Substitutions in a minibinder against a Branchiostoma SWIM domain protein

Target, from Branchiostoma zinc finger SWIM domain-containing protein 7-like: MASGQLGTVATQLLLEVKHLYSRNSYLSDDLLSALQDVFGTSLLASLDIVDRKGVTHVTCPSGRHLYLVVGSSGRLYTCLPSGLYCPCSFFTYATLMRGESLVCKHVLAVQLSQAMGTFQHLTVSDEELVGLLMNKDTAQ

Starting binder, 88 residues: SKALQKNIEILLKAYSGFKVLVKRGKKETALEVLDTVSKSIQESEDFKGFNDAQRKKILTGMLAIRYLIEEGDITDERYKQLKEFLNN

Predicted structure:
Amino acid sequence: MASGQLGTVATQLLLEVKHLYSRNSYLSDDLLSALQDVFGTSLLASLDIVDRKGVTHVTCPSGRHLYLVVGSSGRLYTCLPSGLYCPCSFFTYATLMRGESLVCKHVLAVQLSQAMGTFQHLTVSDEELVGLLMNKDTAQ
Amino acid sequence: SKALQKNIEILLKAYSGFKVLVKRGKKETALEVLDTVSKSIQESEDFKGFNDAQRKKILTGMLAIRYLIEEGDITDERYKQLKEFLNN
């Protein structure tokens, strides 16, 4: 889910997102403030993506899955399950190289959409899913 | 000094999470998460490189947070006090 020294805090906050949103269909100000403190600048951008319904959960018959995230320019980012990878520069620089930040806005948008139950859904063939994986770095 | 500031910020960000958990009646969960965060900080290369005063400051901050969670007194006023302590 989230990594780094704040990973367990982030996990618990995302569980609270699921809990509150499933009942109320909104997030309280105190929860949003805590999410902002933990996730930083990624939060506002990720919520914008979620609000635009920009996250699609892609599944195939073999049980493999991934997430497609539509960025602000309309570009498509392929994100792997459990926050393992996003091709964007924030993930590469902040997450992989420095180890300082938990996740990029695209991965956070996936995590929020999962917690809130707001995914778009798409079923593709096994061959199509492999094609998406092979082209993940060209989603620009 | 940069490493100290980074770890101070980690504690303050975690505090914001604990405040939500305690408000939601999840005090025991907050204590378990605090233990995990505290262990992660103490095992870090930053912490191993701290002098005695720096280590004492971070450890005292952790104990203060634990006390506030246990007493149910984890508030915005206590956040400001904790932040002032850690940064001064």

The site is mostly helical, combining nonpolar target residues (L6, V9, L13, L31, A34) with polar (Q5, T8, Q12) and acidic ones (E16, D30, D37). The binder meets it with its first two helices and their connecting loop. All structures and effects described here are computed, not measured. Each candidate is built on and compared with the baseline, the best design so far. Residues belong to the binder unless assigned to the target.

Candidate 1 carries S16N, F18L, V33I and V37I. S16 hydrogen-bonds to target D37, V33 rests against target T8 and V9, and the others make little or no contact. Modelled in complex, the variant is seemingly a much weaker binder. It has no reliable pose, possibly because two larger side chains crowd helix 2.

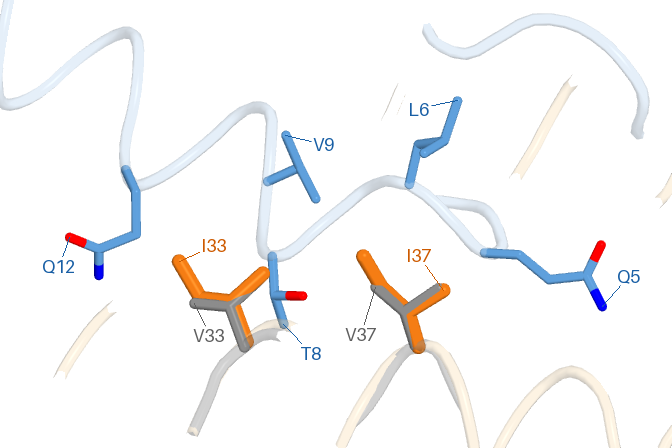
V33I and V37I overlaid on the baseline pose, with old side chains gray, new ones orange, and target residues including T8 and V9 blue. The close-ups each come from a single predicted structure, whose polar contacts are dashed; the text follows the consensus of the predictions, so the two can differ.

Candidate 2 combines K6R, I10T and V33G. I10 touches target Q5 and L6, V33 touches target T8 and V9, and K6 has no regular partner. The substitutions leave a far weaker predicted binder. Its placement is uncertain; threonine may suit target L6 poorly, and glycine may loosen helix 2.

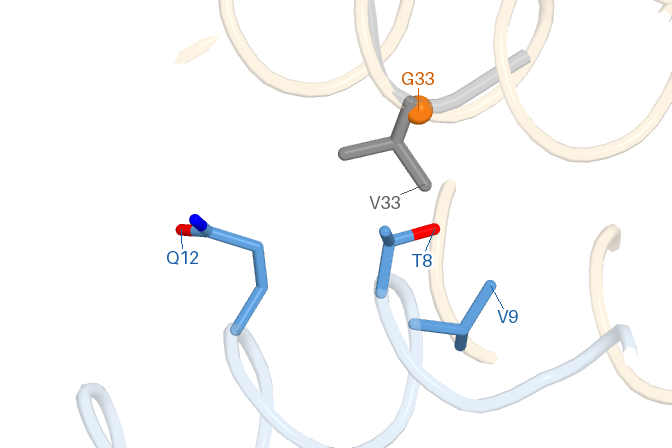
V33G overlaid on the baseline pose, beside target T8, V9 and Q12.

Candidate 3 introduces I10V, L21F and R24Q. I10 contacts target Q5 and L6, L21 contacts target Q12, and R24 forms salt bridges with target E16 and D30. Together the substitutions help predicted binding, and they enter the baseline. F21 spans target Q12, L13 and E16, V10 retains target L6, and Q24 lies against target L20. The arginine's salt bridges disappear, but K19 now pairs with target D30. The ring's broader coverage plausibly contributes, although its effect is not isolated.

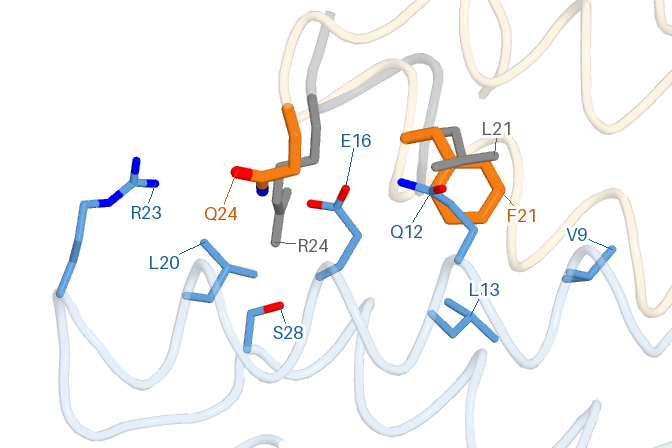
R24Q and L21F with target Q12, L13, E16 and L20.

Candidate 4 carries A14L, S16D and V20P. A14 grazes target L6 and V9, S16 bonds to target D37, and V20 sits against target E16, D30 and L31. In silico, this looks like a large downgrade. No dependable complex emerges, perhaps because aspartate repels target D37 and proline disrupts helix 1.

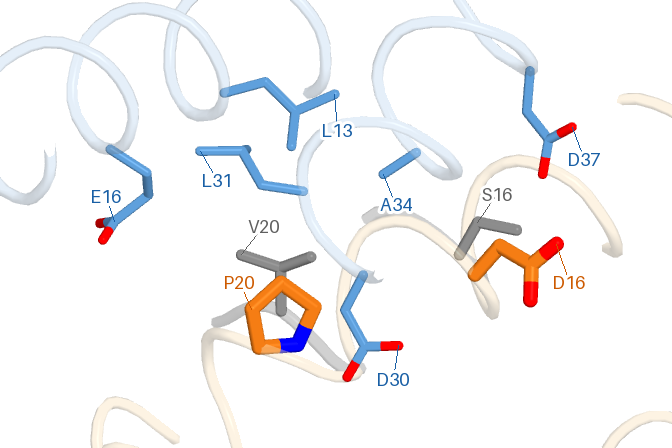
V20P and S16D overlaid on the baseline pose, near target L13, L31 and D37.

Candidate 5 combines N7G, F21V, K23T and I41D. F21 covers target Q12, L13 and E16, K23 pairs with target D30, and N7 and I41 skim target Q5. With these substitutions, predicted binding weakens sharply. The pose is unresolved; valine probably cannot fill the ring's space, and aspartate may disturb the binder's own packing.

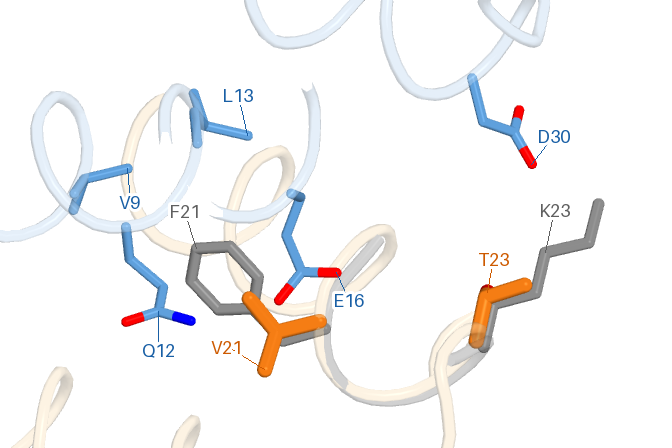
F21V and K23T overlaid on the baseline pose, near target L13, E16 and D30.

Candidate 6 makes V10T, F21V and Q24F, at positions touching target L6, L13 and L20, respectively. The modelled binder appears to bind much less tightly. It finds no settled position, and reduced nonpolar contact at positions 10 and 21 is one possible cause.

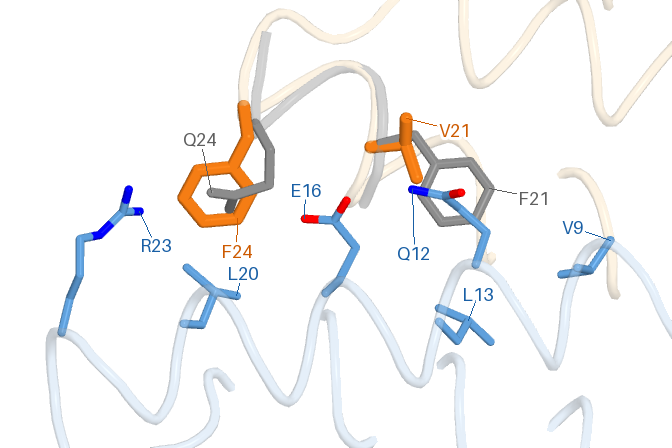
Q24F and F21V overlaid on the baseline pose, near target L13, E16 and L20.

Candidate 7 carries Q24T, T36Y and I41S. Q24 meets target L20, T36 meets target T8, and I41 scarcely reaches target Q5. The modelled variant is seemingly far weaker. Its contacts cannot be assigned, but tyrosine may be too bulky beside target T8, and serine may weaken the binder's core.

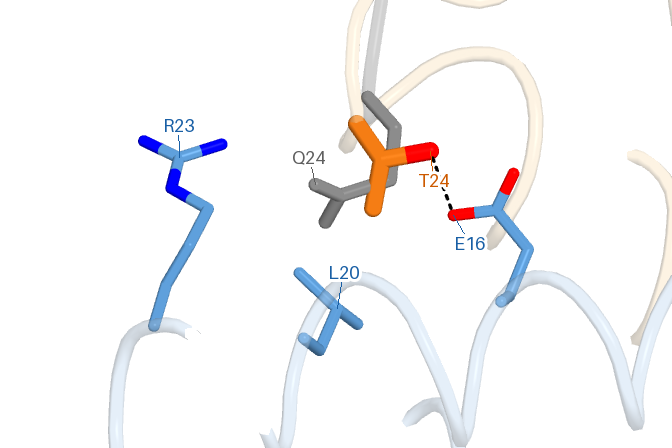
Q24T with target E16, L20 and R23.

Candidate 8 introduces S16A, F21M and V37I. S16 bonds to target D37, F21 covers target Q12, L13 and E16, and V37 brushes target Q5 and V9. These changes leave predicted binding much poorer. No trustworthy pose results, which may reflect losing both a hydrogen bond and a rigid aromatic surface.

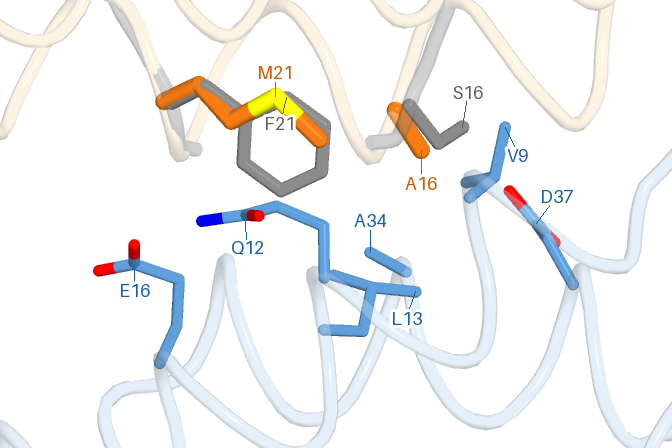
F21M and S16A overlaid on the baseline pose, near target Q12, L13 and D37.

Candidate 9 makes only N7Q, where the asparagine hardly reaches target Q5. The substitution helps computed binding and joins the baseline. Q7 hydrogen-bonds to target Q5, presumably because an extra methylene brings its amide within range. V10 also gains contact with target Q5, and V20 with target L13.

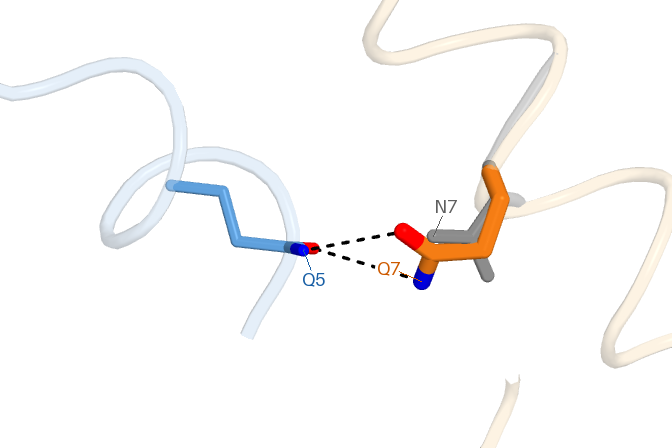
N7Q with target Q5.

Candidate 10 combines V10E, K13S, K23F and V33Y. V10 and K13 both touch target L6, K23 pairs with target D30, and V33 meets target T8 and V9. Computationally, this looks like a major step down. The binder cannot be placed reliably; packing around target L6 may suffer, and tyrosine may crowd the helix 2 interface.

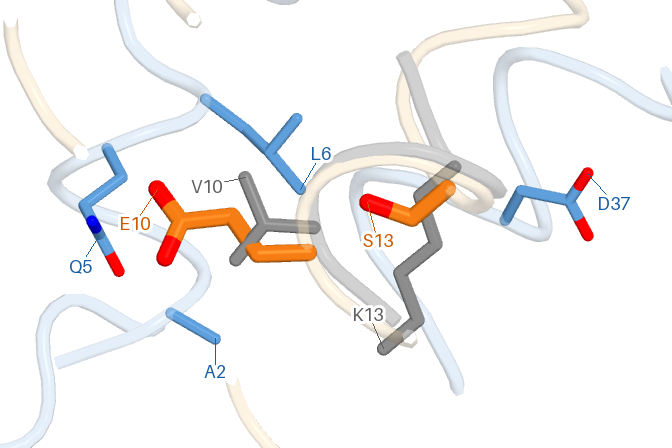
V10E and K13S overlaid on the baseline pose, near target Q5, L6 and D37.

Candidate 11 carries S16P, F21P and V37A. S16 contacts target A34 and D37, F21 covers target Q12, L13 and E16, and V37 makes only glancing contact. Predicted binding falls steeply. No clear pose remains, probably because two prolines, lacking backbone amide hydrogens, break helix 1.

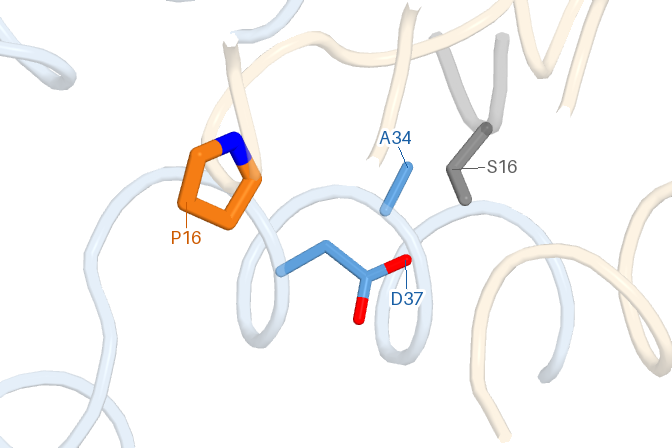
S16P overlaid on the baseline pose, beside target A34 and D37.

Candidate 12 introduces S16K, K23Y, E45P and Y67K. S16 bonds to target D37 and K23 pairs with target D30, while E45 and Y67 lie outside the interface. The modelled binder appears to bind more tightly, and all four substitutions are carried forward. K16 forms a salt bridge with target D37, hydrogen-bonds to target S33 and still touches target A34. Y23 only grazes target D30, and P45 and K67 stay out of contact. The long, cationic K16 is the likeliest contributor, though it is not tested alone.

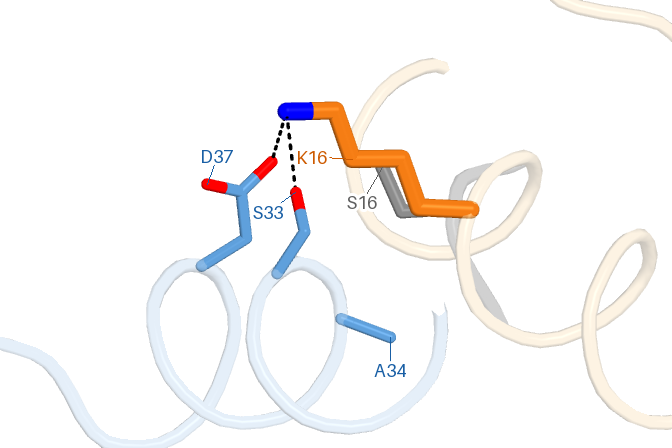
S16K with target S33, A34 and D37.

Candidate 13 makes V10Q, T29Y, V33T and S40N, at positions touching target L6, Q12, V9 and Q5, respectively. In the model, the variant is seemingly a far poorer binder. Its arrangement is uncertain; polarity beside target L6 or bulk beside target Q12 could be responsible.

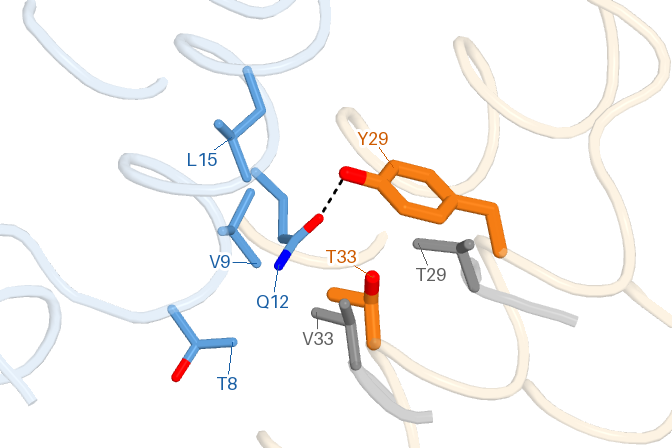
V33T and T29Y with target T8, V9, Q12 and L15.

Candidate 14 combines K16T, V20W, F21Y and T36L. K16 pairs with target D37, V20 and F21 share target L13 and E16, and T36 meets target T8. The set leaves expected binding much weaker. No convincing complex forms, perhaps because threonine forfeits the salt bridge and tryptophan overfills the valine's space.

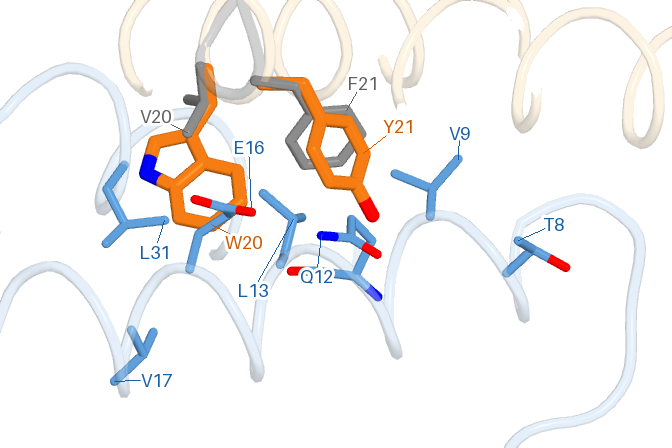
V20W and F21Y overlaid on the baseline pose, near target Q12, L13, E16 and L31.

Candidate 15 carries Q24S, V33S and I74M. In this baseline Q24 touches target E16, V33 touches target T8, V9 and Q12, and I74 has no partner. The substitutions neither help nor hurt predicted binding appreciably and are not kept. S33 retains only faint contact, while S24 hydrogen-bonds to target E16 and F21 reaches target V9. Gains may offset losses, or the valine's packing may matter little.

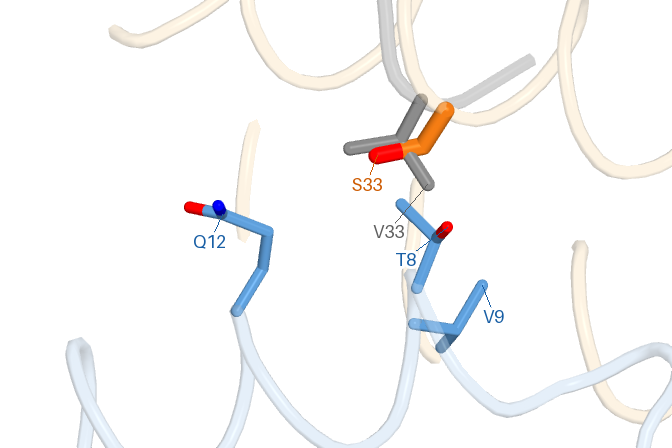
V33S with target T8, V9 and Q12.

Candidate 16 makes E28K, at a helix 2 position without consistent target contact. In silico it looks like a wash, and the baseline stands. K28 also finds no partner, suggesting that added positive charge does little unless it reaches an acidic target residue.

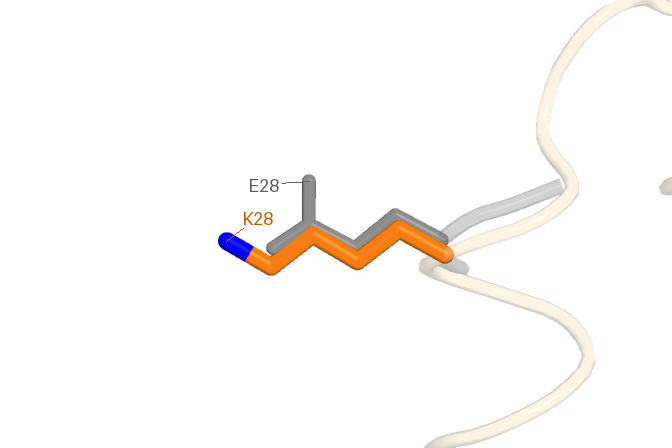
E28K, with no target residue near enough to be drawn.

The best design is candidate 12, which is predicted to bind far better than the start and has a confidently modelled interface. It carries N7Q, I10V, S16K, L21F, K23Y, R24Q, E45P and Y67K.

Final binder: SKALQKQIEVLLKAYKGFKVFVYQGKKETALEVLDTVSKSIQESPDFKGFNDAQRKKILTGMLAIRKLIEEGDITDERYKQLKEFLNN

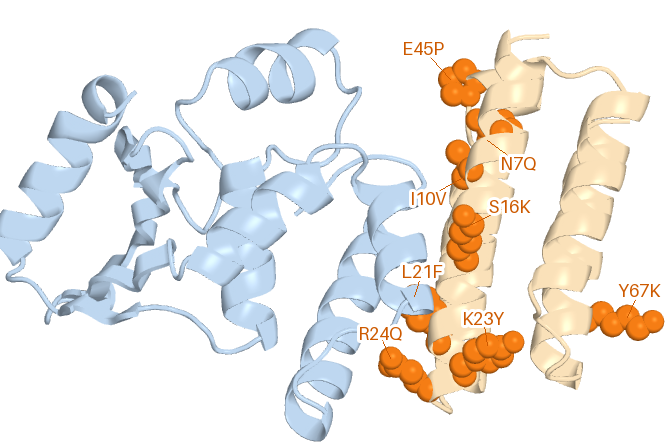
The final complex, with the target pale blue, the binder pale orange and side chains that differ from the start as orange spheres.

The predictions favor an intact helix 1 presenting nonpolar side chains to the target's leucines: V10 against target L6, compact V20 against target L13 and L31, and aromatic F21 across target Q12, L13 and E16. Around these, they favor lysines within reach of the target's acids, with K13 and K16 at target D37, K19 at target D30 and the loop residue K26 at target E16. Position 7 benefits from an amide long enough to reach target Q5, the only gain traced to a single substitution. Helix 2 contributes small side chains at positions 29, 33, 36 and 40, while the original salt bridges at 23 and 24 appear dispensable.

The predictions disfavor proline in helix 1, polar residues at position 10, an acid at 16, replacement of F21, and added bulk at 20 or along the contact face of helix 2. Each of these cautions is inferred from substitutions made in combination.